The starting design was a 70-residue minibinder against the bacterial hemin transport protein HemS. Its first helix lay across a largely hydrophobic face of the target's sheet, with its fourth strand alongside, while its fifth strand paired with a target strand through backbone hydrogen bonds.

Target sequence: MLKVVNVLEDASEKNIPIMVFVGNRGIIQIHTGNVKKTLWHQQWFNVMDPDFNLHLDVTKIAEAWIVKKPTEDGEVTAIEVFNKEGDFIVQFFGKRKPGIPELQEWKDLVAELEK

Starting binder: QEPVLELEYEVGDAKMEYYRLGDDSIIVLFRLIGDRWELARPYLTGFSKDEAILIAEAFSTTPLEKKKLN

The two are predicted to dock like this:
Amino acid sequence: MLKVVNVLEDASEKNIPIMVFVGNRGIIQIHTGNVKKTLWHQQWFNVMDPDFNLHLDVTKIAEAWIVKKPTEDGEVTAIEVFNKEGDFIVQFFGKRKPGIPELQEWKDLVAELEK
Amino acid sequence: QEPVLELEYEVGDAKMEYYRLGDDSIIVLFRLIGDRWELARPYLTGFSKDEAILIAEAFSTTPLEKKKLN
């Protein structure tokens, strides 16, 4: 559980831009950029940037996965977070532009979580 | 006016069609179920072609590999 939020803290600290997807049967939302301000409040991990508010209740996380997905630009590494019903809570990628392989710094960052 | 198909993108079990309608965009997402593409989302608006591709990649559930985090 804590490993999945460490990626956000580490990406923020190292200025690695990310892409955040929140989606379900009724919505899709994308945020792309650097994360600048993170903080914990009880079980909530929070991003409090001027144009991006993310508030994650870590007690609702049942599983998290590092997923390598095939694309026309090569392998893309996602962190996928699920609740106990098997529904997506959130997905994290490094910032991407189609036609360009994924950021090596994101791939390296996620590789540290595998250890 | 009629939507104009400008891009079709397939990744894993996801397919995305991008249409232009005047100044707007329309994105349609499909999921491969068995051997058939089934409509998953009828349309989304306001996204660029690049964003539509990234949405399709996020939507796909087909991995090369995956590893559970403890």

All structures and binding effects here were predicted by a model, so experiments might show something different.

The first design made the replacement Arg41Ser in the binder's fourth strand, where arginine hydrogen-bonded to the backbone of target Asn24. Computed binding went down. No reliable bound arrangement emerged, so the loss of that bond was only a possible cause.

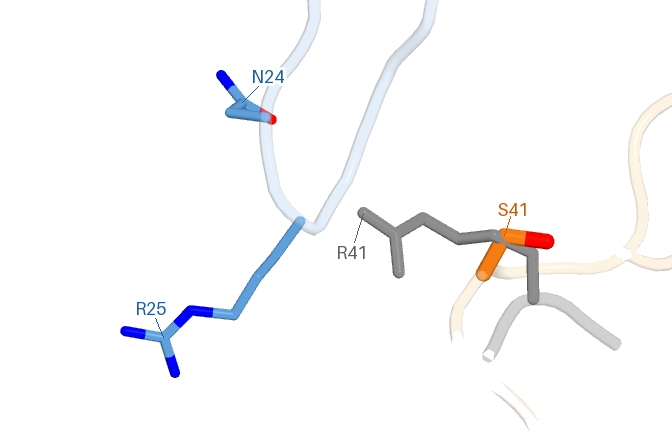
Arg41Ser, with the old side chain in gray, the new one in orange, and target Asn24 and Arg25 in blue. Here and below, any dashes link polar atoms that lie close in one sampled model; the discussion ignores those that don't recur across predictions.

Glu10Val changed a first-strand residue that had no consistent contact with the target. Predicted affinity stayed about level. Valine made no lasting contact either, which probably explained the indifference.

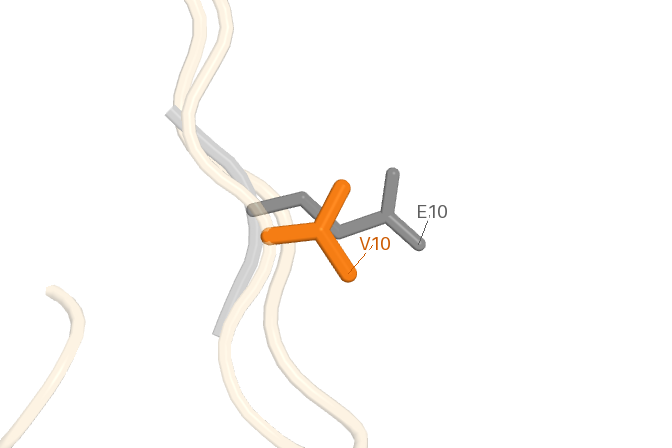
Glu10Val, with no target residue near enough to draw.

In the binder's helix, Ile55Leu altered a side chain resting on target Ile28 and Ile30. There was little change in computed binding, and the starting design remained the current lead. Leucine lay against target Phe21 and Ile28, and binder Tyr43 reached Ile28, apparently an even trade of hydrophobic contacts.

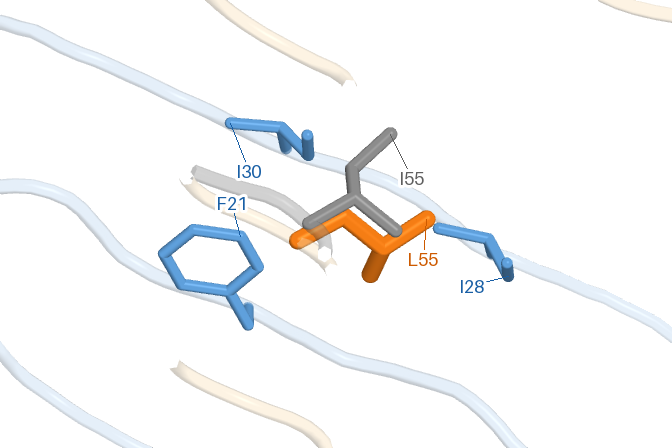
Ile55Leu beside target Phe21, Ile28 and Ile30.

Ala58Gly removed the methyl group of a helix residue that sat against target Phe21 and Phe93 and hydrogen-bonded through its backbone to target Lys69 and Gln91. Predicted affinity decreased. The complex could not be modelled with confidence, but glycine may have both weakened the aromatic packing and loosened the helix.

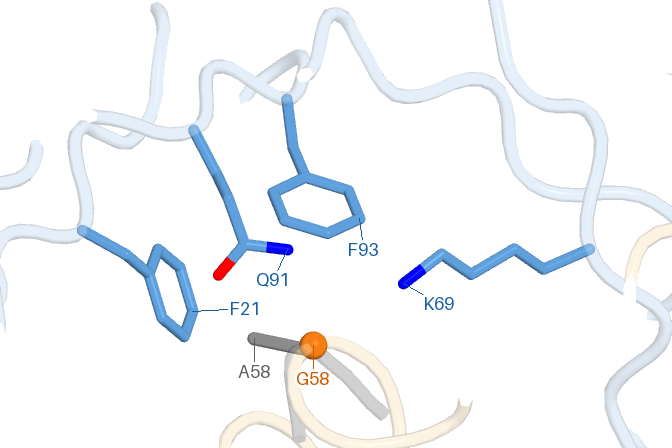
Ala58Gly among target Phe21, Lys69, Gln91 and Phe93.

Ile55Val/Glu65Trp combined two replacements. Binder Ile55 touched target Ile28 and Ile30, while Glu65, in the fifth strand, paired with and leaned on target Lys68, close to the like charge of target Glu75. Computed binding went up, making this the current lead. Val55 met target Phe21 and Ile28, and Trp65 kept the pairing while covering target Ile66, Lys68 and Glu114. Binder Tyr43 also engaged target Asn24 and Ile28, and binder Val11 reached target Thr71. Broader packing or reduced repulsion could have helped, but neither replacement was tested alone.

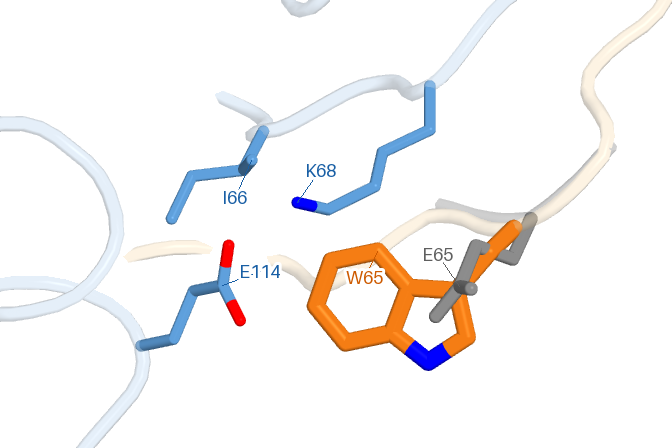
Glu65Trp with target Ile66, Lys68 and Glu114.

Pro63Ala came next, in the binder loop before the fifth strand, where proline only grazed target Val67, Lys68 and Pro70. Predicted affinity increased, and the replacement was carried forward. Alanine was just as peripheral, but neighboring Thr62 now rested on target Pro70. Removing proline's backbone constraint may have let the loop settle closer.

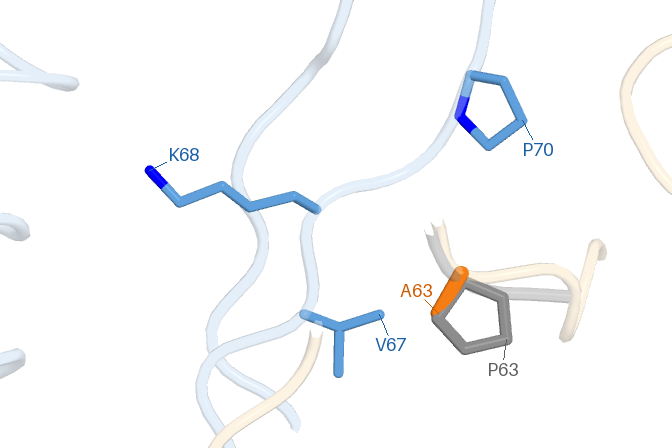
Pro63Ala near target Val67, Lys68 and Pro70.

Lys66Arg exchanged positive side chains at a fifth-strand position lying against target Trp65 and Val67. This left computed binding essentially unchanged. Arginine kept the same partners, suggesting that either long side chain could supply the packing.

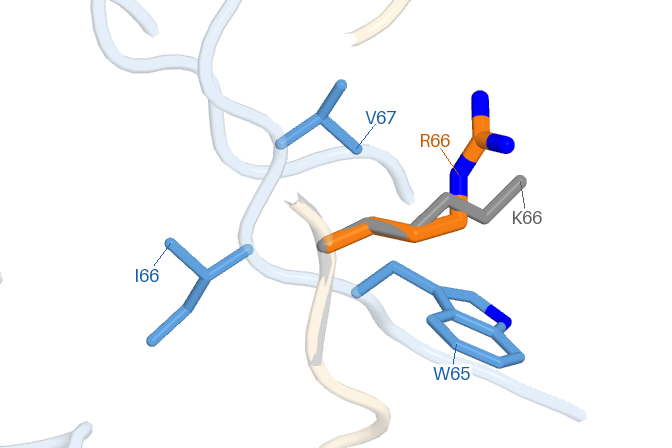
Lys66Arg alongside target Trp65, Ile66 and Val67.

Asp50Glu lengthened a helix residue that formed a salt bridge with target Lys97 and touched Pro98. Predicted affinity held roughly steady. Glutamate preserved both interactions, so the extra length seemed tolerable, although binder Tyr9 lost contact with target Glu72.

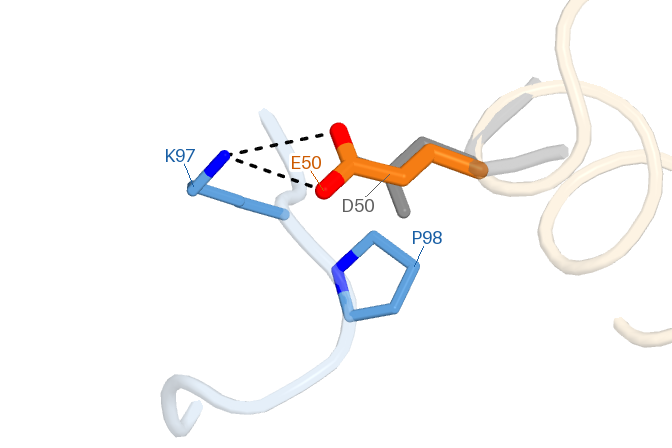
Asp50Glu with target Lys97 and Pro98.

Leu64Pro affected the start of the fifth strand, where leucine paired with the backbone of target Lys68 and packed around Pro70 and Glu75. Computed binding hardly moved. Proline, which has no amide hydrogen to donate, lost the pairing and touched only Pro70. Binder Tyr9 also left target Glu72, but binder Ala63 gained packing on target Val67, perhaps compensating.

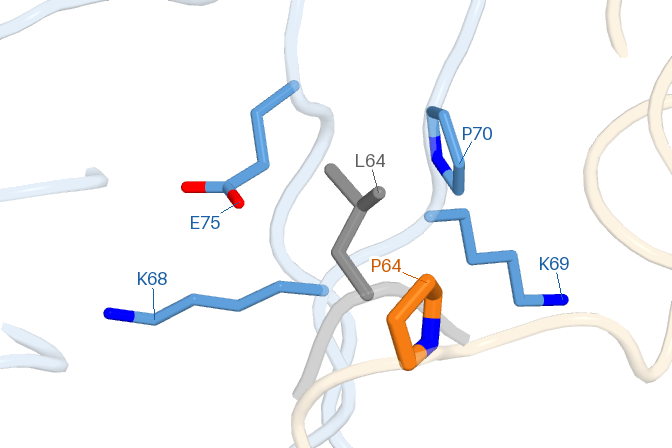
Leu64Pro near target Lys68, Lys69, Pro70 and Glu75.

Trp65Glu restored the original residue where the binder's tryptophan covered target Ile66, Lys68 and Glu114. Predicted affinity was about the same, so the current lead kept tryptophan. Glutamate retained the backbone pairing and formed a salt bridge with Lys68, though it sat near the negative Glu114. Tryptophan thus looked dispensable in this background, hinting that Val55 had mattered in the earlier pair.

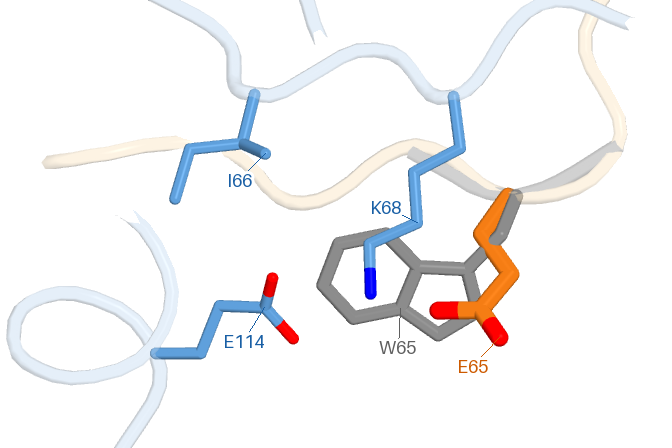
Trp65Glu with target Ile66, Lys68 and Glu114.

Pro42Val changed a fourth-strand residue with no persistent target contact. Computed binding went up sharply, and this design became the current lead. Valine had no steady contact either, but binder Arg41 now packed against target Asn24 and regained the bond to its backbone, while binder Tyr43 added target Ile27. Valine suits a strand much better than proline and may have positioned these neighbors better. The gain came despite binder Val11, Asp50 and Val55 losing their interactions with target Thr71, Lys97 and Phe21, respectively.

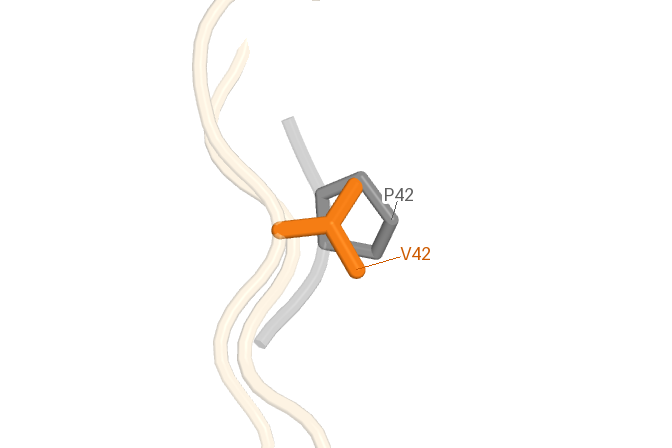
Pro42Val, with no target residue close enough to show.

Val55Asp put a charge where the binder's valine now rested on target Ile28 and Ile30. A decrease in predicted affinity followed. Aspartate kept only Ile28, and binder Arg41 and Tyr43 lost contacts around target Asn24, although the salt bridge from binder Asp50 to target Lys97 returned. The likely cost was stripping water from a carboxylate beside hydrocarbon side chains.

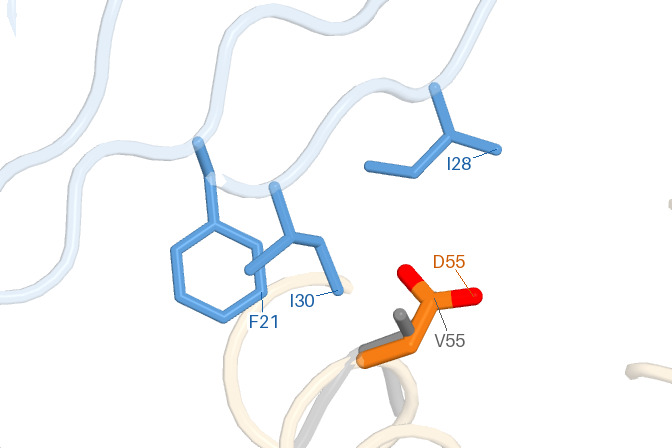
Val55Asp facing target Phe21, Ile28 and Ile30.

Tyr43Val shortened the fourth-strand residue that hydrogen-bonded to the backbone of target Asn24 and lay over Ile27 and Ile28. The design's computed binding went down. Valine only brushed Ile28, and binder Arg41, Glu51 and Leu54 lost packing on target Asn24, Ile30 and Phe21, respectively. The position seemed to need tyrosine's reach and hydrogen bond.

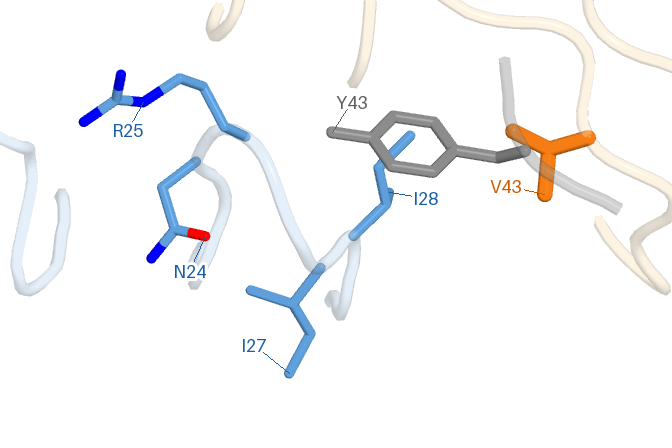
Tyr43Val near target Asn24, Arg25, Ile27 and Ile28.

Ala58Glu placed a longer, charged side chain where the binder's alanine nestled against target Phe21 and Phe93. Predicted affinity decreased greatly. Glutamate kept those contacts and the backbone hydrogen bonds, and added packing on target Gln91, but binder Glu51 and Val55 came away from target Ile30. Crowding a charge into this aromatic site probably cost more than the added contact returned.

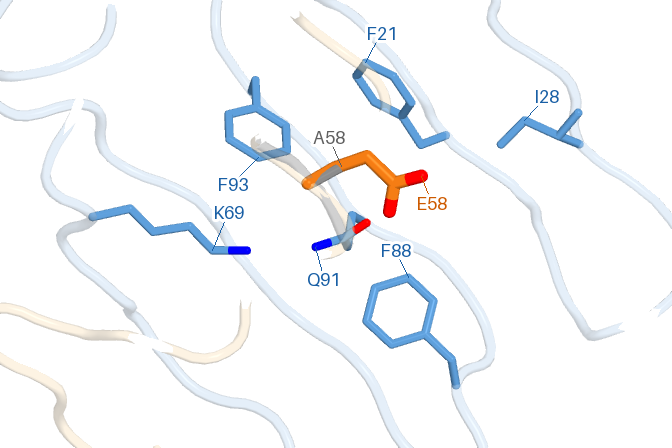
Ala58Glu among target Phe21, Ile28, Lys69, Phe88, Gln91 and Phe93.

Leu54Ile/Val55Asp altered adjacent helix residues, the leucine touching target Met19, Phe21, Arg96 and Pro98, and the valine target Ile28 and Ile30. Computed binding went far down. Ile54 kept leucine's partners, whereas Asp55 scarcely reached the hydrophobic patch, and contacts around target Asn24 were lost again. Since Val55Asp alone had cost less, isoleucine probably added to the damage, perhaps because branching next to the backbone suits a helix less well.

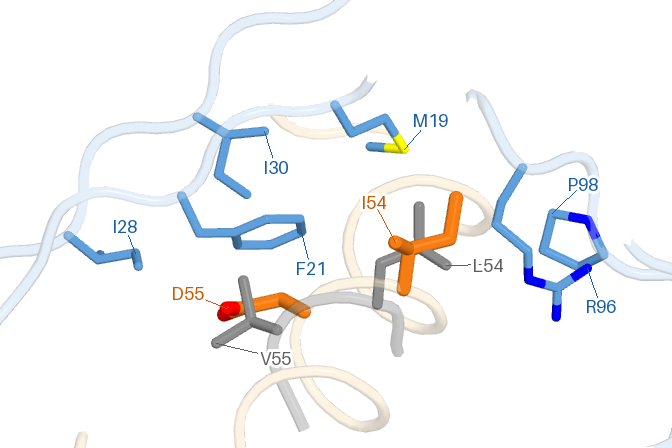
Leu54Ile/Val55Asp against target Met19, Phe21, Ile28, Ile30, Arg96 and Pro98.

Tyr43Met substituted a flexible chain for the binder ring that linked target Asn24, Ile27 and Ile28. The result was a large decrease in predicted affinity. Methionine held only Ile28, and binder Arg41, Glu51 and Leu54 lost the same packing as with valine. Hydrophobicity alone appeared insufficient, though the contacts did not explain why methionine fared worse than valine.

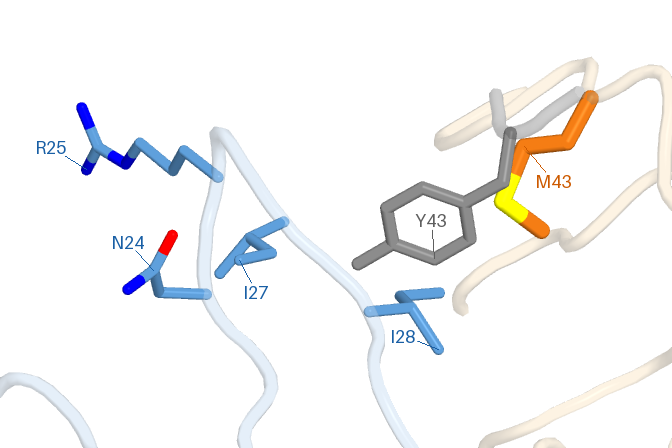
Tyr43Met near target Asn24, Arg25, Ile27 and Ile28.

Glu57Lys reversed a charge on the binder's helix. The glutamate formed a salt bridge with target Arg96, touched Thr71, bonded through its backbone to Lys69 and sat near the negative Asp73. Computed binding went down steeply. Lysine formed salt bridges with target Glu72 and Asp73 but brought positive charge next to Arg96. Pairing with Arg96 was apparently worth more than pairing with the acidic loop.

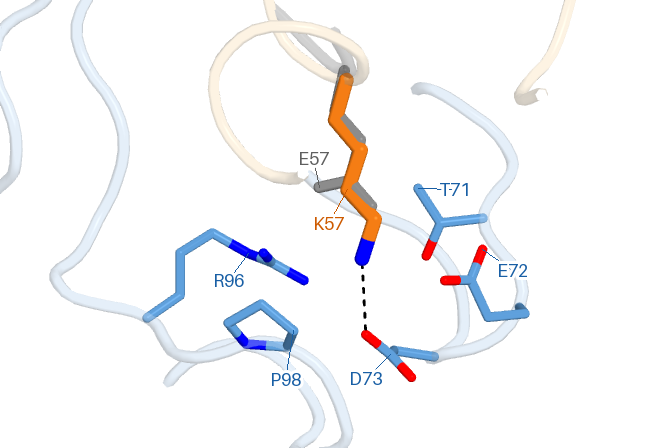
Glu57Lys with target Thr71, Glu72, Asp73, Arg96 and Pro98.

Tyr43Phe/Glu57Arg removed both the binder hydroxyl that bonded to target Asn24 and the carboxylate that paired with target Arg96. Predicted affinity decreased by a wide margin. Phe43 lay along target Arg25 through Ile28 without the hydrogen bond, and Arg57 bridged to target Glu72 and Asp73 while sitting near Arg96. The resemblance to Glu57Lys made charge reversal a plausible cause, but the share due to phenylalanine could not be separated.

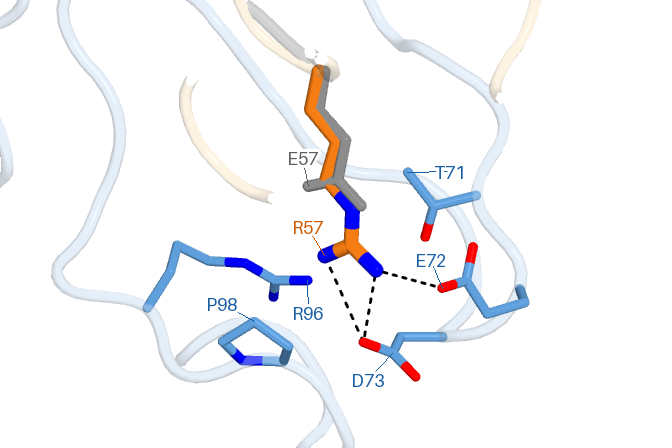
Glu57Arg with target Thr71, Glu72, Asp73, Arg96 and Pro98.

The best design overall carried Pro42Val/Ile55Val/Pro63Ala/Glu65Trp, with a confidently modelled interface and computed binding far above that of the start.

Final binder: QEPVLELEYEVGDAKMEYYRLGDDSIIVLFRLIGDRWELARVYLTGFSKDEAILVAEAFSTTALWKKKLN

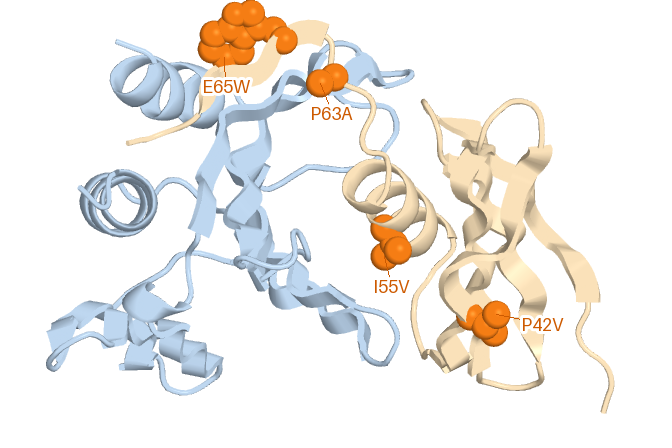
The whole final complex, with the target pale blue, the binder pale orange and the side chains that differ from the start as orange spheres.

For this target, the predictions favored a binder helix with nonpolar side chains fitted to the sheet: Leu54 against target Met19 and Phe21, valine or a similar aliphatic residue at 55 against target Ile28 and Ile30, and a small Ala58 against target Phe21 and Phe93. Around that core, they favored binder Glu57 opposite target Arg96, and binder Arg41 and Tyr43 bonding to the backbone of target Asn24. Binder residues 64 to 69 supplied strand pairing and tolerated the replacements tried at 64, 65 and 66.

The predictions also preferred valine at binder position 42 and alanine at 63 over proline, although neither made much contact itself. They disfavored acidic residues at 55 or 58, glycine at 58, positive charge at 57, serine at 41, and valine or methionine in place of Tyr43.